# Replacements in an antibody Fv designed against a helix-turn-helix domain protein

The target is a helix-turn-helix domain protein, or one domain of it.

Target sequence: MFAMRYKMIGLKIAYYRKMRGYTQGQLAGKIGISTTYLGQIERGNNGKSYSLETLLSIAVGLDIDVNLLLSSSENI

Starting Fv, with heavy (HC) and light (LC) chains each numbered sequentially: VH: QITLKESGPTLVKPTQTLTLTCTVSGFSLTSYSINWIRQPPGKALEWLGVILSDDGKLYNAAFMSRLTITKDNSKNQVVLTMNNMDPVDTATYYCARFPQGSLVGGFDYWGQGTLVTVSS VL: DIQMTQSPSSLSASVGDRVTITCKASQDIFKWLAWYQQKPGKAPKLLIYDASKRYTGVPDRFSGSGYGTDFTFTISSLQPEDIATYFCQQRYQIPPTFGQGTKLEIK

The two are predicted to dock like this:
């Protein structure tokens, strides 16, 4: 149902992570999730949901407001 | 050795479509993201958009209706397409790489840039 | 969009002088700021990232400081080869945005 939203969120996570200079492993380690799981999230998690706590943890790890990940103002 | 080079037309008429190619060497497009950035004469740099290593694309909202970025990993090429060019789009166009895994937080490798003039 | 405002827009100084350029963000960007050098007809070169970290190979006369909205770039002892335009860039949020630049000339 929300596959495109999860894909856009994942895209923004990947963008902000790269602009912070983190590899997937570095960010995943910083926030306490597996590198594989972060990779899945960045690709849209196969349209499957994940917890709000996970999303908030990613935003904290990136030093951004979570609303920057959720916003629909950017293009794809 | 890491290099990026922009190529394409240097003169475009208003309303025409600009197509620029960034050819990279010394790294893989499957591992690094390529950004397009332009500089109008005497003005600040403007970020246009990015194509990520996994082919995800993000565009600056100011240009999104006219802008497409694509790539061919096997040819080491990233292509910028910008429709409906206007004289205000006259600028030097750059492609640039953002580092990955090194914790460096800036655009560390740039192409030499190509000046695109939009006039009748 | 986050606006980046630099001061001064141009500057003349003598070899050996200490040069200071400031950059102000329109909102909190924390440490996510870089400084670039651009010589006429050339692509920008990264000097400083994360407000204060020198990029590899950048001479130690170049330094940066700041956090939040107010940032400073310093050349401790100006050299003739430092003639260029210098500008800041935020990478806190999309779109990354650039200052208008400060043109540095030698007296």
């Amino acid at each position: 149902m929300f596959a495109m939203r999860y894909k856009m969120i994942g895209l923004k996570i990947a963008y902000y992570r790269k602009m912070r200079g983190y590899t997937q492993g570095q960010l995943a380690g910083k926030i306490g999730i597996s590198t594989t799981y972060l990779g899945q999230i960045e690709r849209g998690n196969n349209g499957k949901s994940y917890s709000l706590e996970t999303l908030l943890s990613i935003a904290v790890g990136l030093d951004i407001d979570v609303n920057l990940l959720l916003s629909s103002s950017e293009n794809i | 050795q890491i290099t990026l080079k922009e190529s394409g037309p240097t003169l475009v008429k208003p309303t025409q479509t600009l197509t620029l190619t960034c050819t990279v060497s010394g790294f893989s497009l499957t591992s690094y993201s390529i950004n397009w950035i332009r500089q109008p004469p005497g003005k600040a740099l403007e970020w246009l958009g990015v194509i990520l290593s996994d082919d995800g694309k993000l565009y600056n909202a100011a240009f999104m209706s006219r802008l497409t970025i694509t790539k061919d990993n096997s040819k080491n090429q990233v292509v910028l397409t910008m429709n409906n060019m206007d004289p205000v789009d006259t600028a030097t166009y750059y492609c640039a790489r953002f580092p990955q895994g090194s914790l460096v937080g800036g655009f560390d490798y740039w192409g030499q840039g190509t000046l695109v003039t939009v006039s009748s | 969009d986050i606006q980046m405002t630099q001061s001064p827009s141009s500057l003349s100084a003598s070899v050996g002088d200490r040069v200071t350029i400031t950059c102000k963000a329109s909102q909190d960007i924390f440490k996510w700021l870089a400084w670039y050098q651009q010589k006429p007809g050339k692509a920008p070169k990264l000097l400083i990232y994360d407000a204060s970290k020198r990029y590899t190979g950048v001479p130690d006369r170049f330094s940066g400081s700041g956090y939040g909205t107010d940032f400073t770039f310093t050349i401790s002892s100006l050299q003739p080869e430092d003639i260029a335009t210098y500008f800041c860039q935020q990478r806190y949020q999309i779109p990354p945005t650039f200052g208008q630049g400060t043109k540095l000339e030698i007296k």

All structures and binding effects described here are computed, not measured.

Round 1. HC G105→A replaces a CDR-H3 glycine that has no steady contact with the target. Put simply, the replacement is predicted to make the binder stick more tightly, and the variant becomes the template, the design on which further replacements are made. The alanine grazes target M19, R20 and G21, while LC F30 and LC W32 gain contacts with target D63. With so little direct contact, the methyl group may act by steadying the loop.

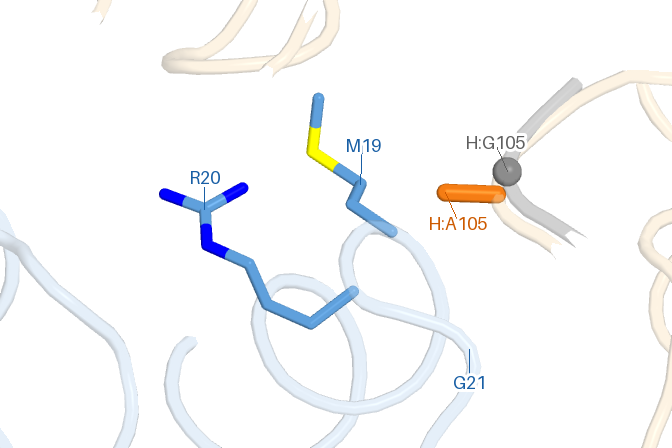
HC G105→A beside target M19, R20 and G21, with the old residue in gray, the new in orange and the target in blue. Only one of the repeated predictions is pictured each time, with dashes for its possible hydrogen bonds; the text goes by what most predictions agree on, which may be fewer bonds.

Round 2. HC Y59→F removes the hydroxyl from a CDR-H2 tyrosine that brushes target I76. Introducing it leaves predicted affinity essentially unchanged, and the template stands. The phenylalanine only skims target E74, suggesting that the hydroxyl contributes little.

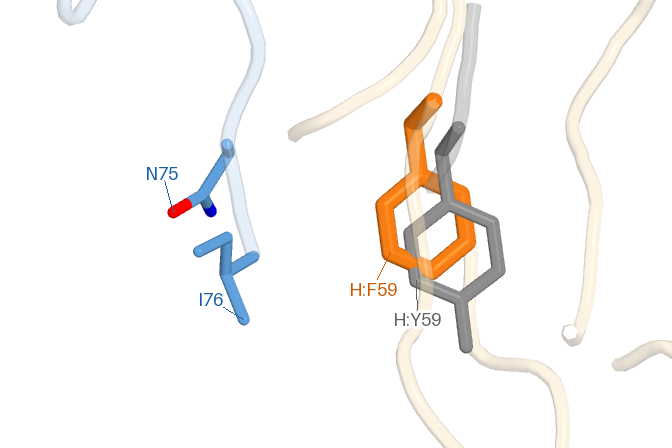
HC Y59→F near target N75 and I76.

Round 3. HC Y59→R puts a positive charge in place of the same tyrosine beside target I76. With this replacement, modelled binding stays put, as does the template. The arginine lies against target I76 and HC M64 meets target N75, but contact with this end of the target seems to be worth little.

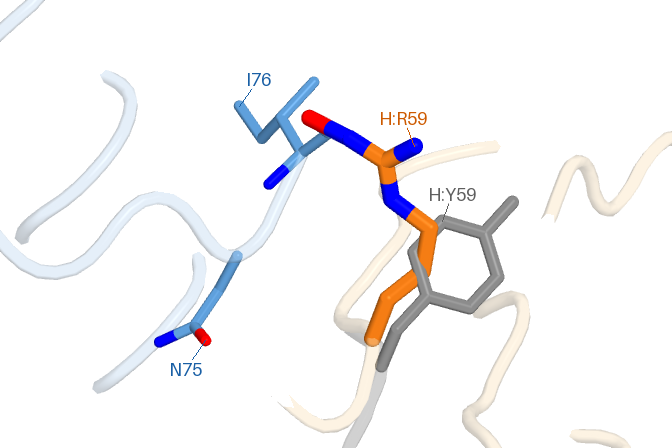
HC Y59→R near target N75 and I76.

Round 4. HC S53→D replaces a CDR-H2 serine in light contact with target K18. Judged against the template, the variant's predicted hold is firmer, and the aspartate is carried forward. It forms a salt bridge with target K18, and this pairing of opposite charges probably accounts for the gain.

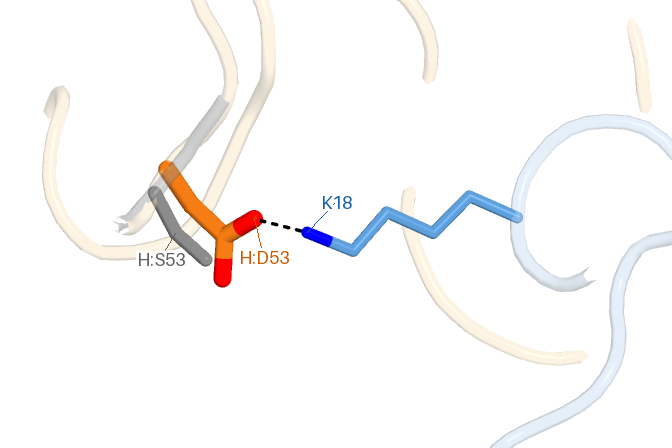
HC S53→D beside target K18.

Round 5. HC D53→W exchanges the aspartate paired with target K18 for a large aromatic residue. Relative to the template, it confers greatly diminished predicted binding and is dropped. The tryptophan hardly reaches the lysine. Loss of the salt bridge, perhaps compounded by poorly accommodated bulk, is the likely cause.

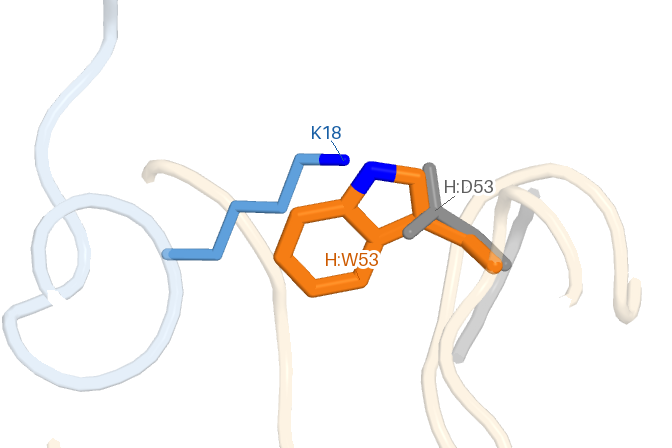
HC D53→W beside target K18, with the previous binder superimposed on the new pose.

Round 6. LC I94→P alters a CDR-L3 residue that rests on target Y15 and Y16 and hydrogen-bonds to the latter through its backbone. The expected effect is weaker binding, so the isoleucine stays. Proline contacts target Y16 and M19, but the hydrogen bond and the packing against target Y15 are gone. Proline has no backbone NH to donate, which may explain part of the cost.

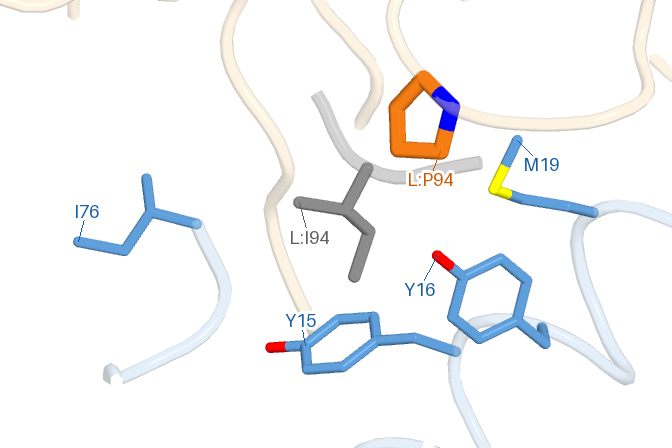
LC I94→P with target Y15, Y16, M19 and I76.

Round 7. HC A105→M lengthens the CDR-H3 alanine that grazes target M19. In short, the binder is predicted to stick much as before, and alanine is retained. Methionine packs against target G21 and HC D54 gains a salt bridge with target K18, but HC packing against target L11 and K18 is reduced. These changes may cancel.

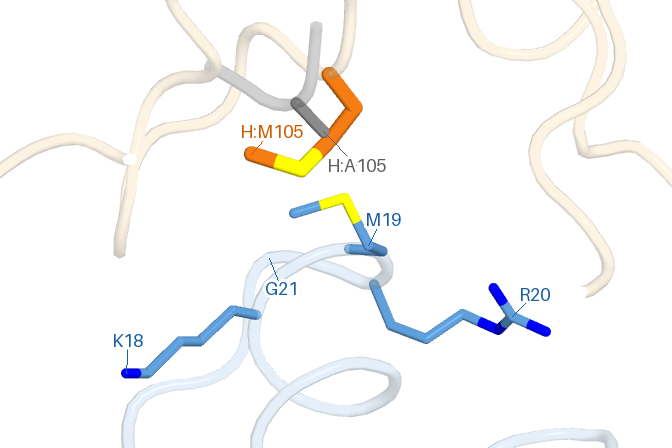
HC A105→M with target K18, M19, R20 and G21.

Round 8. HC K57→H replaces a CDR-H2 lysine that just reaches target L11. Its introduction leaves computed affinity about the same, and it is not adopted. The histidine settles against target I76 and neighbouring HC residues gain contacts with target Y15 and K18. As in round 3, added contacts bring no evident benefit.

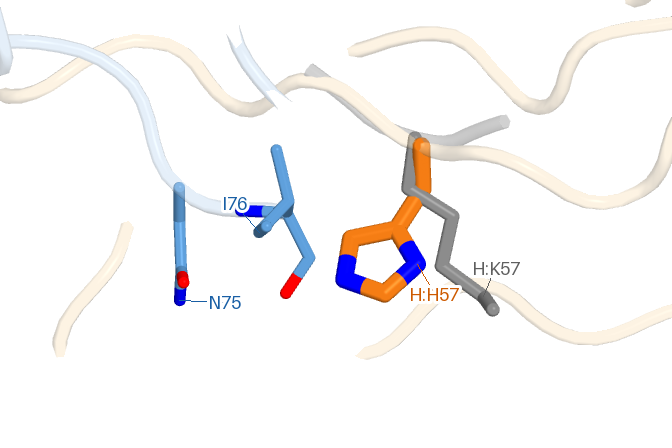
HC K57→H near target N75 and I76.

Round 9. HC Y59→M revisits the CDR-H2 tyrosine, which has no persistent target contact in the current template. When it is made, predicted binding holds level, and the template is unchanged. Methionine merely brushes target E74 and N75, consistent with a peripheral position that accepts varied chemistry.

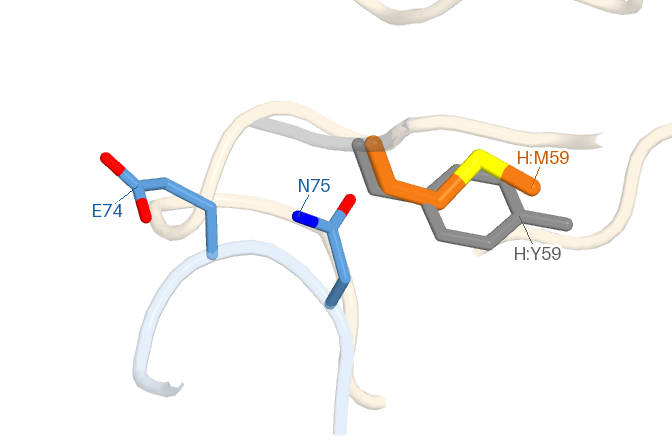
HC Y59→M near target E74 and N75.

Round 10. HC S102→N changes a CDR-H3 serine that skims target G21. Compared with the template, the modelled hold is neither firmer nor looser, and serine remains. Asparagine touches that glycine just as lightly, so the side chain probably matters little, although HC L103 gains a backbone hydrogen bond to target G21.

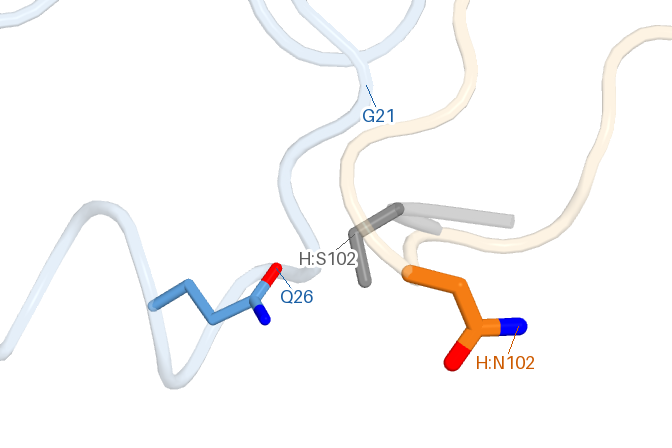
HC S102→N near target G21 and Q26.

Round 11. LC Y92→L replaces a CDR-L3 tyrosine that packs against target I64 and hydrogen-bonds through its backbone to target R20. It confers no clear change in predicted binding, and the template is kept. Leucine preserves both interactions and also meets target D63, suggesting that the aromatic ring is dispensable.

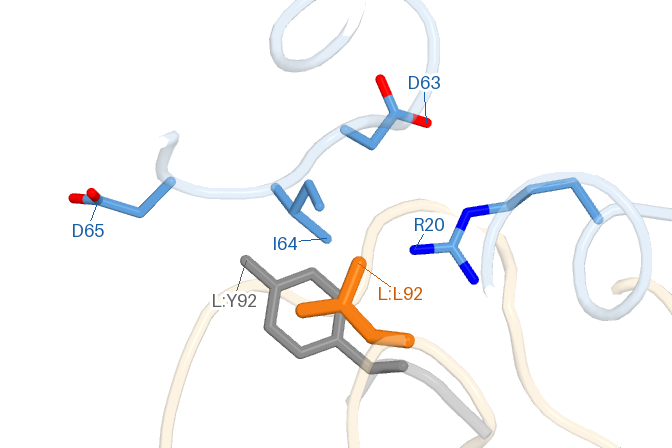
LC Y92→L with target R20, D63, I64 and D65.

Round 12. HC V50→Y enlarges a CDR-H2 valine seated against target Y15. The predicted effect is that binding weakens, and the variant is set aside. The tyrosine makes only glancing contact with target Y15, and HC L52 and HC L58 both lose their packing against target L11. The ring is probably too large for this closely fitted patch.

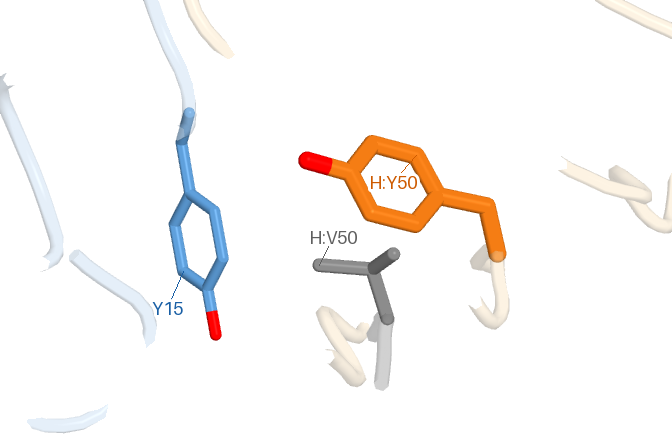
HC V50→Y beside target Y15.

Round 13. HC V50→D and HC D54→K in CDR-H2 are combined with HC F98→Y and HC S102→P in CDR-H3. Beforehand, the valine contacts target Y15, the aspartate has no steady partner, the phenylalanine lies on target K18 and M19, and the serine grazes target G21. Put simply, the binder is predicted to stick far less tightly, and none is kept. HC D50 and HC Y98 retain the earlier packing, the latter adding a hydrogen bond to the target M19 backbone; HC P102 meets target T23, and HC K54 stays unengaged. HC D53 loses its salt bridge with target K18, and HC L52 leaves target L11. These losses and a charge in a hydrophobic patch are plausible causes, but no single replacement can be blamed.

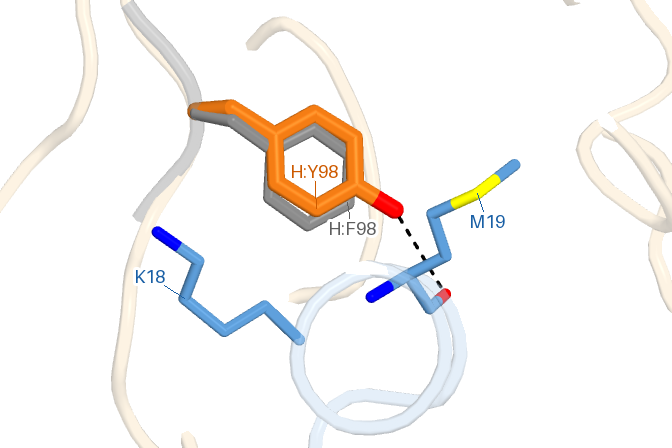
HC F98→Y beside target K18 and M19.

Round 14. HC L103→G in CDR-H3 accompanies LC Y92→N, LC Q93→E and LC P95→S in CDR-L3. The leucine and proline lack steady target contacts, whereas the tyrosine engages target R20 and I64 and the glutamine target Y16 and L68. Introducing the set lowers predicted affinity, and the template stands. LC N92 makes only faint contacts, without the backbone bond to target R20, and LC E93 keeps only target L68. HC G103 brushes target G21, and LC S95 remains unengaged. A looser CDR-L3 may be responsible, though the effects cannot be separated.

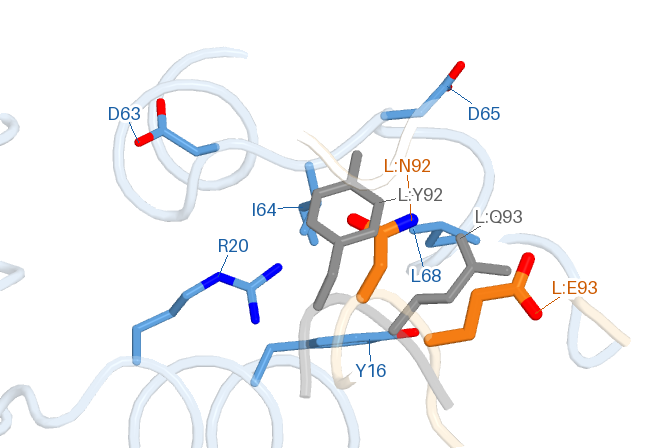
LC Y92→N and LC Q93→E with target Y16, R20, I64 and L68.

Round 15. LC F30→R replaces a CDR-L1 phenylalanine in marginal contact with target D63. With this replacement, predicted binding goes up, and the variant becomes the template. The arginine forms a salt bridge with target D63, and HC contacts with target Y15 and K18 increase. A positive side chain presumably suits this acidic loop residue better than a nonpolar ring does.

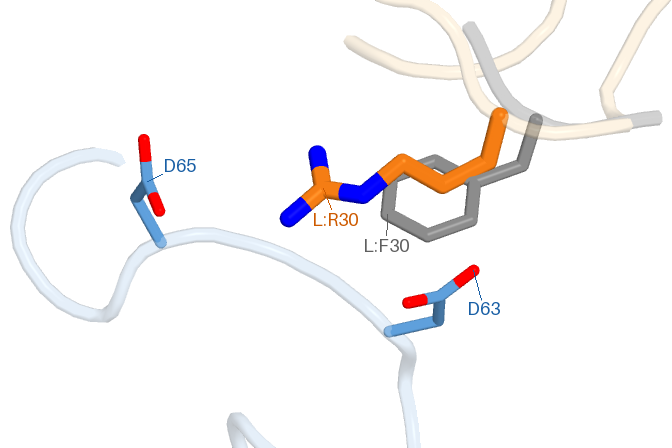
LC F30→R near target D63 and D65.

Round 16. HC L52→I (CDR-H2) and HC L103→M (CDR-H3) are made with LC R91→L and LC Q93→E (CDR-L3). In the template, HC L52 contacts target L11, Y15 and K18, and HC L103 contacts target G21 and Y22. LC R91 hydrogen-bonds to target M19 and R20, and LC Q93 rests on target Y16 and L68. Judged against the template, the variant's computed hold is firmer, and all four are carried forward. HC M103 additionally reaches target Q26, and HC G101 gains hydrogen bonds to target G21 and Q26. LC L91 packs against target M19 and keeps the backbone bond to target R20, while HC I52 gives up target K18 and LC E93 gives up target Y16. A better seated CDR-H3 and less positive charge near target R20 may both help, but neither is tested alone.

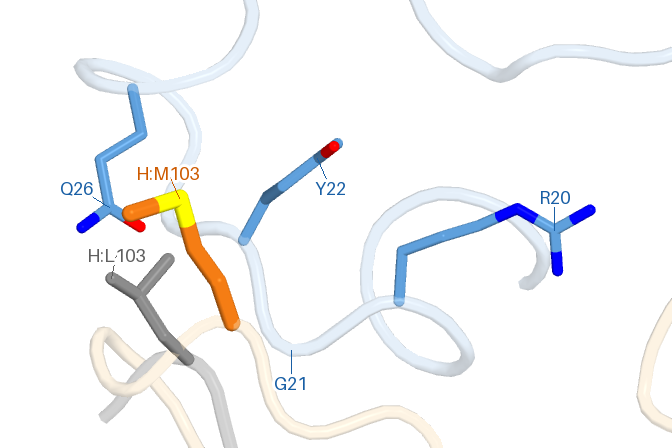
HC L103→M with target R20, G21, Y22 and Q26.

Round 17. LC W32→K replaces a CDR-L1 tryptophan that lies against target R20 and D63 and hydrogen-bonds to the latter. Binding is expected to be neither stronger nor weaker, and tryptophan is retained. Lysine forms a salt bridge with target D63 but sits near the like charge of target R20, and LC I94 loses its backbone bond to target Y16. Gain and cost probably offset each other.

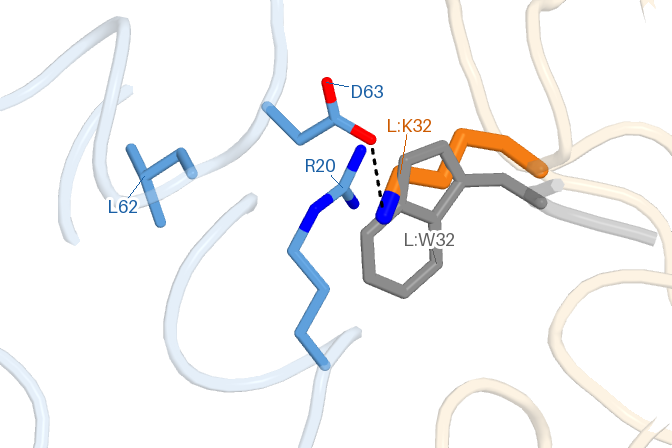
LC W32→K with target R20, L62 and D63.

The best design overall is the round 16 variant, which is predicted to bind far better than the starting Fv. It carries HC L52→I, S53→D, L103→M and G105→A, together with LC F30→R, R91→L and Q93→E.

Final Fv: VH: QITLKESGPTLVKPTQTLTLTCTVSGFSLTSYSINWIRQPPGKALEWLGVIIDDDGKLYNAAFMSRLTITKDNSKNQVVLTMNNMDPVDTATYYCARFPQGSMVAGFDYWGQGTLVTVSS VL: DIQMTQSPSSLSASVGDRVTITCKASQDIRKWLAWYQQKPGKAPKLLIYDASKRYTGVPDRFSGSGYGTDFTFTISSLQPEDIATYFCQQLYEIPPTFGQGTKLEIK

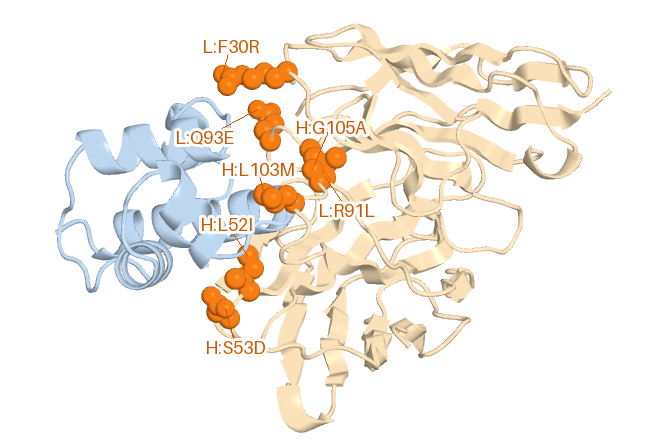
The whole final complex, with the target in pale blue, the binder in pale orange and side chains that differ from the start as orange spheres.

The predictions favor closely fitted hydrophobic side chains over the target helix bearing L11, Y15, Y16 and M19. HC V50, I52, L58 and F98 and LC L91 and I94 supply that surface. Backbone hydrogen bonds extend it, from CDR-L3 to target Y16 and R20 and from CDR-H3 to target G21. Tyrosine or leucine serves at LC 92, and alanine or methionine is preferable to glycine at HC 105.

They also favor complementary charges on either side: arginine at LC 30 for target D63, and aspartate at HC 53 for target K18, although the latter salt bridge is not among the final model's contacts. HC 57, HC 59 and HC 102 tolerate the single replacements tried, and added packing against target I76 brings no predicted gain. The models argue against bulky aromatics at HC 50 or HC 53, proline at LC 94 and, less certainly, a charge at HC 50 or a small polar residue at LC 92.